The site on this bacterial DUF86 domain-containing protein poses a mixed chemical problem: its exposed hydrophobic side chains lie among acidic and basic ones, on helices and adjoining loops. A binder has to cover the nonpolar surface while accommodating charges of both signs.

Target sequence: MINGVILNKFSVMDEILTELKSLGQITTAQLDQDWKVRRAIERNLQILTEIVTDVCQRLISLSKQSPATTGADAINRCVAIGALSSPEPYRKMIQFRNFIVHRYEKVDTAILVEIINRRLSDFEAFREEISRYVYRMENT

Starting design, a helical minibinder of 64 residues: SVEELLELMELVRERFAAQAAAEAAAPDLSPEELEEKRREREERMADYMEFLGDSAEEEERREQ

Structure prediction before any mutation:
């Protein structure tokens, strides 16, 4: 089944998004005071960005193309095949991993807060666009 | 807010400048190692500045 692998990854994505959304609006002070919550956010966002990249690479492979070389390339190719309507905000989502790994203290905390407070809907939009694309492929 | 995002961009510049100074002062680094660290540092700085700059532009539009 073409969409079975993608559906499994979206099930994981849905669980993670539910957990992250349950935090509500957060502040840098809250993350500075609770390293366990911060680590959970970092790991969950890492998994989300990995799912986005993996799903894009699977669709690229199913379109009989060679693997994308970067996450940004993968997003651009998914736009080109019609799976995504626009490269933004999805290319920005791939950049999130770069900030999680480097740990420049206050700036990285603020970036995590911005992502949790304002960017989780980008992952939901990604899931919805890909789901519509897979549905169209299976019903045409 | 826009002001908070602009302040974070300045903090990024300060942190990378401090890192560059520390790397230049380290007694154990070869010229080749210094160049590689400079390249990596500049690449990371560009990522932070792009994200924060884009976020500031988006926040500015919401505040209007």
């Amino acid at each position: 089944m073409i969409n079975g692998v993608i559906l499994n990854k979206f099930s994981v994505m849905d669980e993670i998004l539910t957990e992250l959304k349950s935090l509500g609006q957060i502040t840098t002070a809250q993350l500075d005071q609770d390293w366990k919550v911060r680590r959970a956010i970092e790991r969950n966002l890492q998994i989300l960005t990995e799912i986005v990249t993996d799903v894009c690479q699977r669709l690229i492979s199913l379109s009989k193309q060679s693997p994308a070389t970067t996450g940004a390339d993968a997003i651009n190719r998914c736009v080109a095949i019609g799976a995504l309507s626009s490269p933004e905000p999805y290319r920005k989502m791939i950049q999130f991993r770069n900030f999680i790994v480097h740990r420049y203290e206050k700036v990285d905390t603020a970036i995590l807060v911005e992502i949790i407070n304002r960017r989780l809907s980008d992952f939901e939009a990604f899931r919805e666009e890909i789901s519509r694309y897979v549905y169209r492929m299976e019903n045409t | 807010s826009v002001e908070e995002l602009l302040e974070l961009m300045e903090l990024v510049r300060e942190r990378f400048a401090a890192q560059a100074a520390a790397e230049a002062a380290a007694p154990d680094l070869s010229p080749e190692e210094l160049e590689e660290k400079r390249r990596e540092r500049e690449e990371r700085m560009a990522d932070y500045m792009e994200f924060l700059g884009d976020s500031a532009e988006e926040e500015e539009r919401r505040e209007q």

All structures and outcomes here come from computational prediction, with nothing measured in a lab. At the start, the binder's helix 2 supplies most of the interface, setting Y48 and F51 against target F99 and I111. Each design is made from, and compared with, the best so far, called the baseline.

## Design 1: Q19->V, S55->E

With Q19->V in helix 1 and S55->E in helix 2, predicted affinity decreases. Binder Q19 has no lasting target contact, while S55 hydrogen-bonds to target R119. The variant cannot be placed reliably, so its contacts are unknown and neither swap can be singled out.

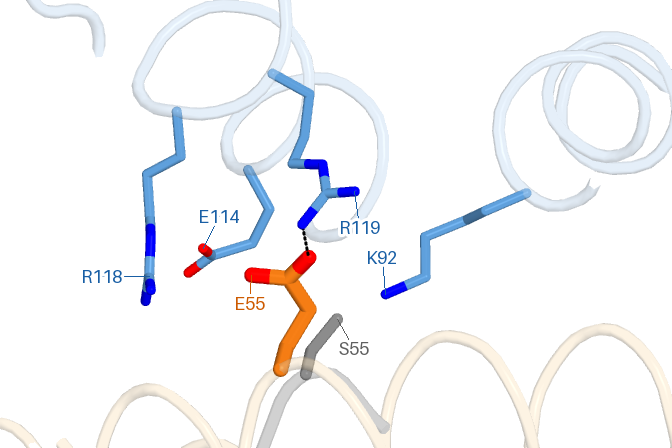
S55->E, with the old side chain in gray, the new one in orange and target K92, E114, R118 and R119 in blue. Here and below, any dashes link polar atoms that lie close in one sampled model; some don't hold up in repeat predictions, and the text doesn't count them.

## Design 2: R44->Y, R62->H

The helix 2 swaps R44->Y and R62->H are expected to hurt. In the baseline, R44 rests against target H102, and R62 sits near the like-charged target R118. Removing that repulsion sounds useful, but the pair yields no dependable binding mode to interpret.

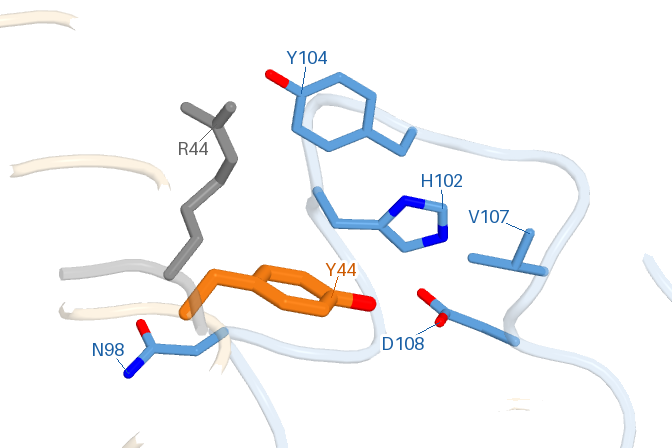
R44->Y beside target N98, H102, Y104, V107 and D108.

## Design 3: R15->N, Y48->M, D54->Q

Combining R15->N, Y48->M and D54->Q is predicted to be damaging. Binder R15, in helix 1, only grazes target E105. On helix 2, Y48 covers target F99, V107 and I111 and hydrogen-bonds to D108, while binder D54 forms a salt bridge with target K92. The new arrangement is uncertain, though losing these polar interactions may contribute.

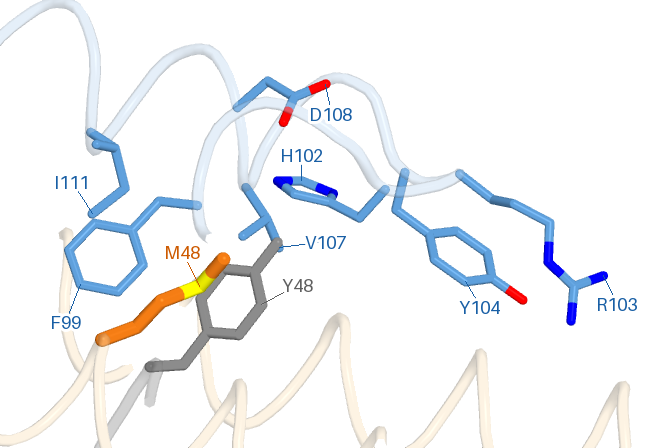
Y48->M among target residues including F99, V107, D108 and I111.

## Design 4: L5->I, L11->H

The design carrying L5->I and L11->H, both in helix 1, is expected to be a much stronger binder. Where L5 has no consistent partner, I5 meets target E114 and R118. Position 11 leaves target K106 to lie against T28 and hydrogen-bond to D108, which leucine's side chain cannot do. Target R118 also trades its salt bridge from binder E59 to E4. Helix 1 appears to settle differently, though the swaps' shares cannot be separated. Both enter the baseline.

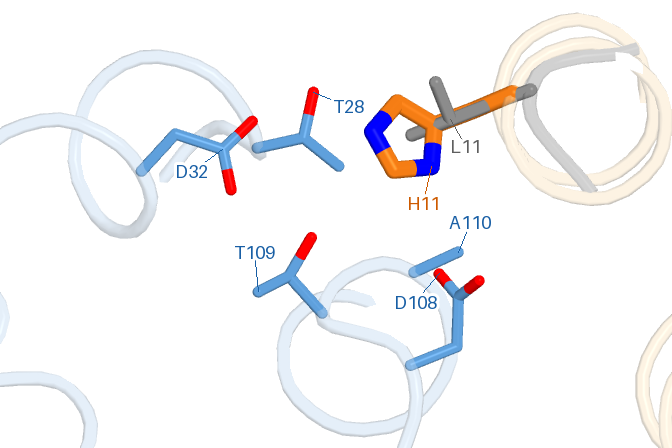
L11->H near target T28, D32, D108 and A110, with the old binder superimposed on the new pose.

## Design 5: Y48->K, D54->Y

Together, Y48->K and D54->Y are predicted to be tolerated, with no clear gain. Binder K48 keeps tyrosine's contacts with target F99 and I111, presumably through its methylene groups, and replaces a hydrogen bond to the D108 backbone with a salt bridge. Binder Y54 gives up the salt bridge to target K92 but spreads across E88, P89, K92 and R119. These exchanges may balance out, and the baseline stays.

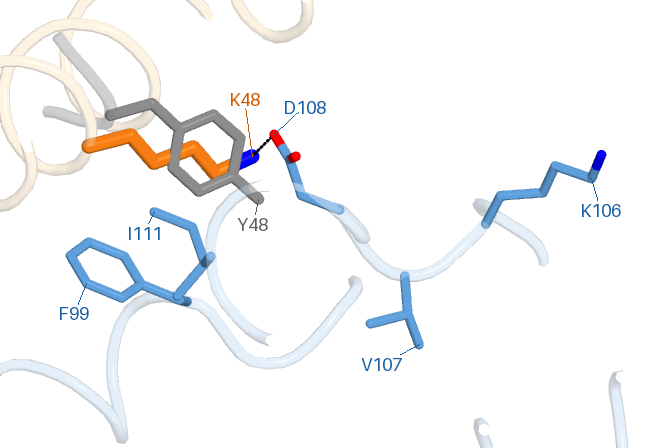
Y48->K with target F99, K106, V107, D108 and I111.

## Design 6: L52->E

The modelled interface deteriorates sharply with L52->E. This helix 2 leucine lies against target I111 and E114. No trustworthy complex emerges for the variant, but a likely explanation is that glutamate forces a charge against a hydrophobic side chain and beside another acid.

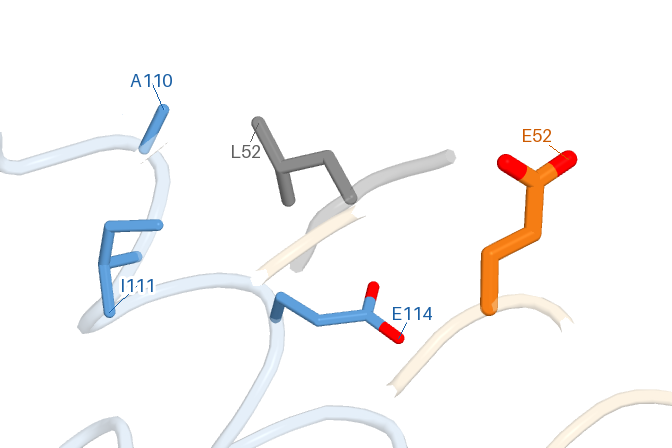
L52->E near target A110, I111 and E114, with the variant overlaid on the baseline pose.

## Design 7: E60->R

Predicted affinity increases with E60->R. Neither side chain at this helix 2 position maintains contact with the target. Elsewhere, binder D54 switches its salt bridge from target K92 to R91, and binder S55 loses its hydrogen bond to target R119. These contacts do not explain the gain. R60 is carried forward.

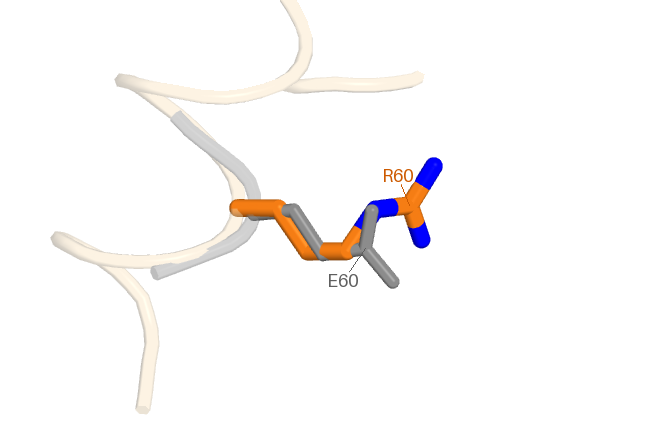
E60->R, with no target residue near enough to draw.

## Design 8: D54->E

D54->E leaves predicted affinity about the same. The longer acid reaches target K92 while keeping the salt bridge to R91. Binder R15 also pairs with target D108, and binder I5 leaves target E114. Extra salt bridges may be worth little where water competes for the charges. The swap is not kept.

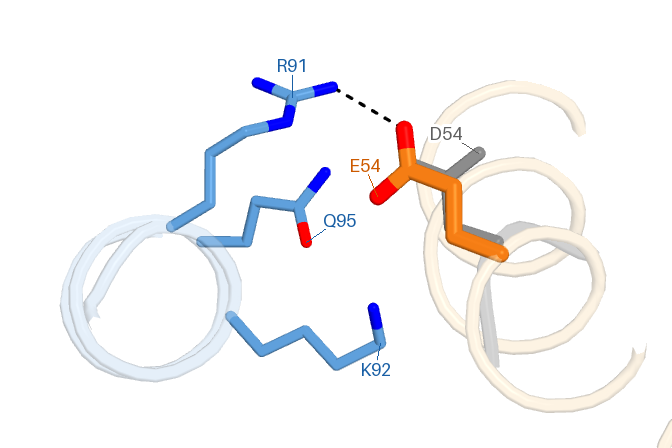
D54->E beside target R91, K92 and Q95.

## Design 9: M45->F, D47->E, A56->L

The helix 2 combination M45->F, D47->E and A56->L is predicted to be advantageous. Positions 45 and 56 have no regular target partner before or after. Binder E47 retains aspartate's contact with target F99 and adds a salt bridge to R103, plausibly through its longer reach. On helix 1, V12 and R15 gain contact with target D108, and binder H11 with target A110. The bridge is an appealing explanation, but indirect effects of the other swaps remain possible. All three join the baseline.

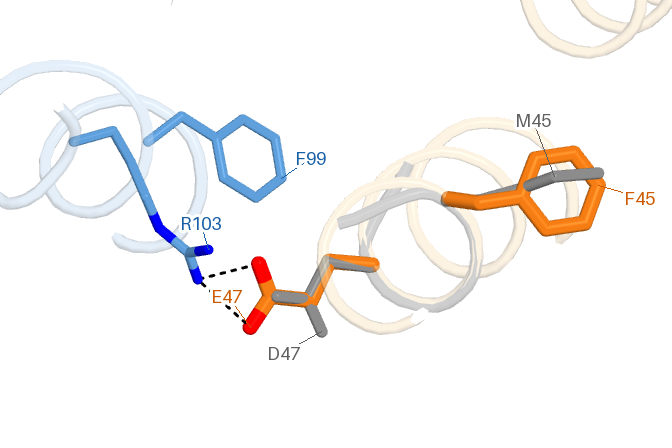
D47->E and M45->F with target F99 and R103.

## Design 10: R44->V, E47->D

With R44->V and E47->D, the design is expected to be a much weaker binder. Binder R44 only brushes target R103 and E105, whereas V44 sits against R103. Shortening residue 47 preserves its contact with target F99 but breaks the R103 salt bridge, and binder V12 and R15 withdraw from target D108. This supports a role for glutamate's reach, although valine, a poor helix former, could share the blame.

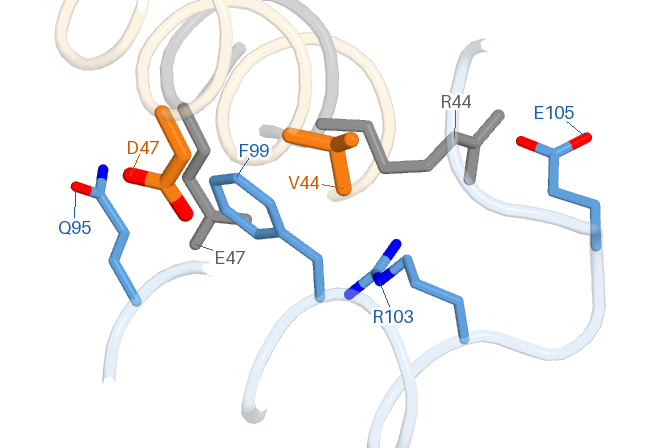
E47->D and R44->V near target Q95, F99, R103 and E105.

## Design 11: E58->F

E58->F, late in helix 2, is expected to hurt. The glutamate forms a salt bridge with target R119, while the phenylalanine finds no stable partner. Binder D54 pairs with target K92 and binder S55 hydrogen-bonds to target R119, apparently without making up the loss.

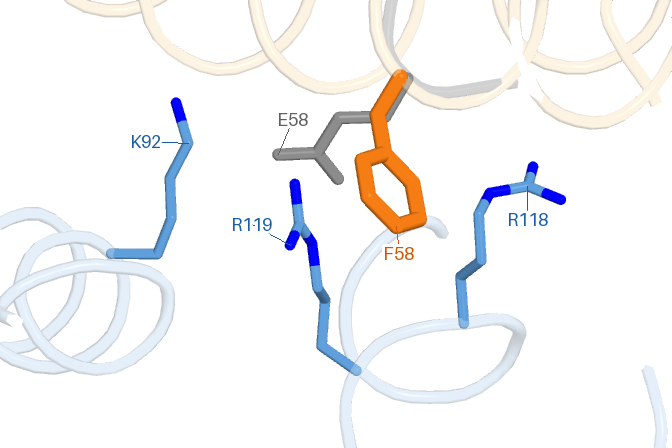
E58->F with target K92, R118 and R119.

## Design 12: H11->F

Predicted affinity decreases greatly with H11->F. In this baseline, H11 touches target T28 and A110 and hydrogen-bonds to D32 and D108. Phenylalanine still fits against target T28, D108 and T109 but cannot make those bonds, and binder V12 and R15 lose contact with D108. As a single swap, it suggests that histidine's polar nitrogens matter more than simply having a ring here.

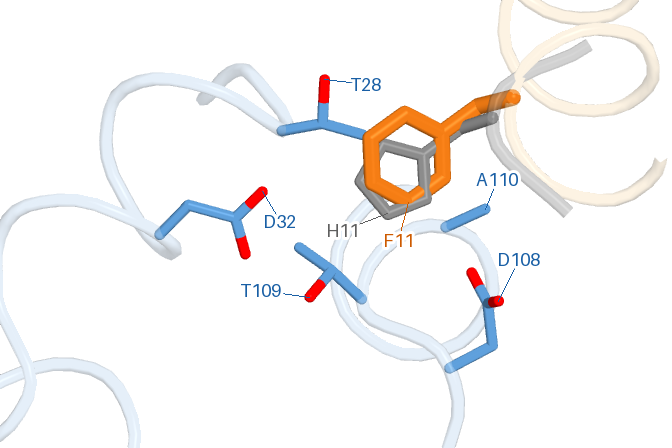
H11->F among target T28, D32, D108, T109 and A110.

## Design 13: L52->Q, D54->E, E59->D

The set L52->Q, D54->E and E59->D is predicted to be severely damaging. Beforehand, L52 covers target I111 and E114, binder D54 skims target K92, and binder E59 forms a salt bridge with target R118. The variant's placement is unresolved. Since D54->E alone is tolerated on an earlier baseline, suspicion falls on the polar residue at 52, echoing design 6, or the shorter acid at 59.

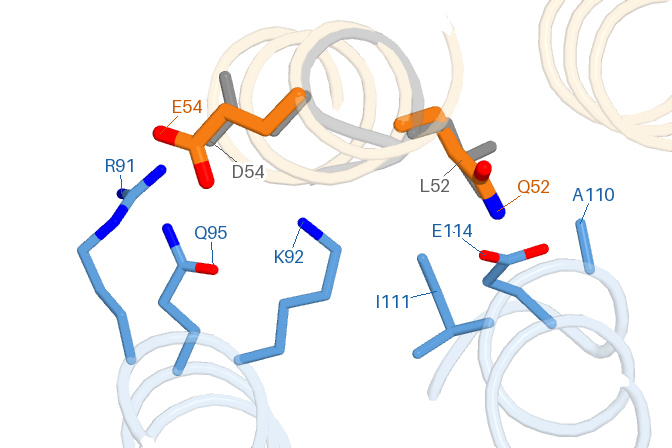
L52->Q and D54->E overlaid on the baseline pose, near target residues including K92, I111 and E114.

## Design 14: I5->E, L8->Y, E59->Y

Under I5->E, L8->Y and E59->Y, the modelled interface deteriorates markedly. Binder E5 keeps isoleucine's contact with target R118 and adds a salt bridge, but approaches the like-charged E114. Binder Y8 occupies leucine's patch on target A110, V113 and E114 and hydrogen-bonds to N117. Binder Y59 still touches target R118 but loses the salt bridge. Repulsion, bulk or the lost pairing could each outweigh the new bonds.

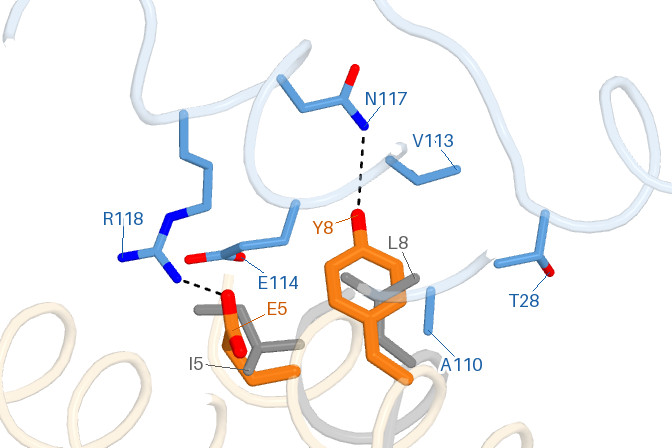
L8->Y and I5->E with target residues including A110, V113, E114, N117 and R118.

## Design 15: E4->P, L8->V, E50->D

E4->P, L8->V and E50->D together are expected to hurt badly. Binder E4 and E50 make only glancing contact with target Q25 and Q95, respectively, whereas binder L8 nestles against target A110, V113 and E114. Proline may disturb helix 1 and valine may underfill that patch, but without a reliable complex both remain conjecture.

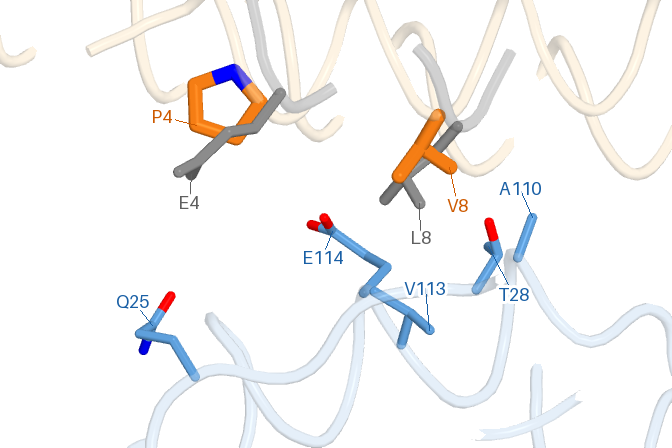
L8->V and E4->P near target Q25, T28, A110, V113 and E114.

## Design 16: D54->W, S55->Y

With D54->W and S55->Y, predicted affinity decreases steeply. Where D54 hardly reaches target K92, W54 lies across P89, K92 and R119. Binder Y55, like serine, hydrogen-bonds to target E114. However, the binder shifts: its I5 leaves target R118, and its L8 exchanges target V113 and E114 for V107. The combined bulk on helix 2 may be unseating helix 1.

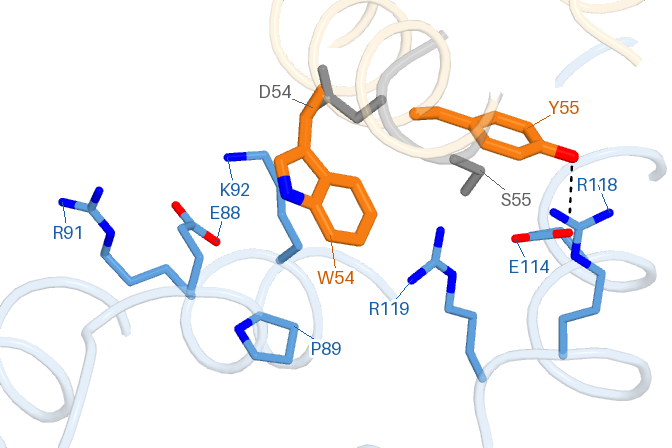
S55->Y and D54->W with target residues including P89, K92, E114 and R119.

## What the target favors

Design 9 is the best overall and is expected to be a much stronger binder than the start. It carries L5->I, L11->H, M45->F, D47->E, A56->L and E60->R, and its interface is predicted with confidence.

Final sequence: SVEEILELMEHVRERFAAQAAAEAAAPDLSPEELEEKRREREERFAEYMEFLGDSLEEERRREQ

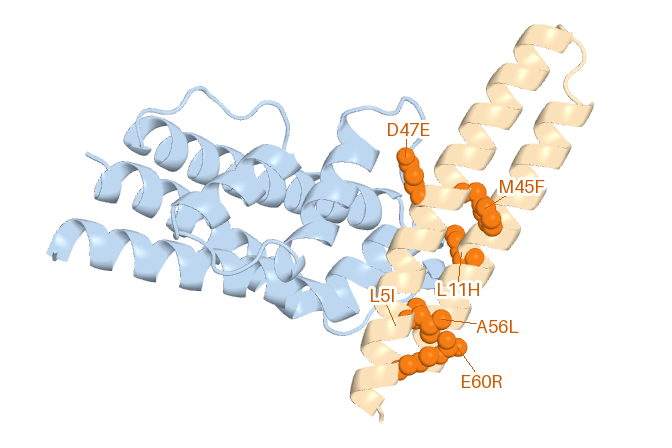
The whole final complex, with the target in pale blue, the binder in pale orange and side chains that differ from the start as orange spheres.

The predictions favor a hydrophobic center on helix 2, with binder Y48, F51 and L52 covering the patch formed by target F99, I111 and I115. Leucine at 52 has the most direct support. F51 is never varied, and position 48 accepts lysine, at least alongside D54->Y. On helix 1, the favored arrangement puts I5 against target R118, binder L8 on target A110 and V113, and a hydrogen-bonding histidine at binder position 11 facing target D32 and D108.

Around that center, the models favor glutamates at binder positions 47, 58 and 59, paired with target R103, R119 and R118, respectively, though only 58 is tested alone. R60 is also favored, for reasons the contacts leave unclear.

The predictions argue against an acid at 52 or phenylalanine at 11 or 58. Less directly, because the swaps come in groups, they discourage shortening the acids at 47 and 59, resizing L8, and placing large aromatics at both 54 and 55.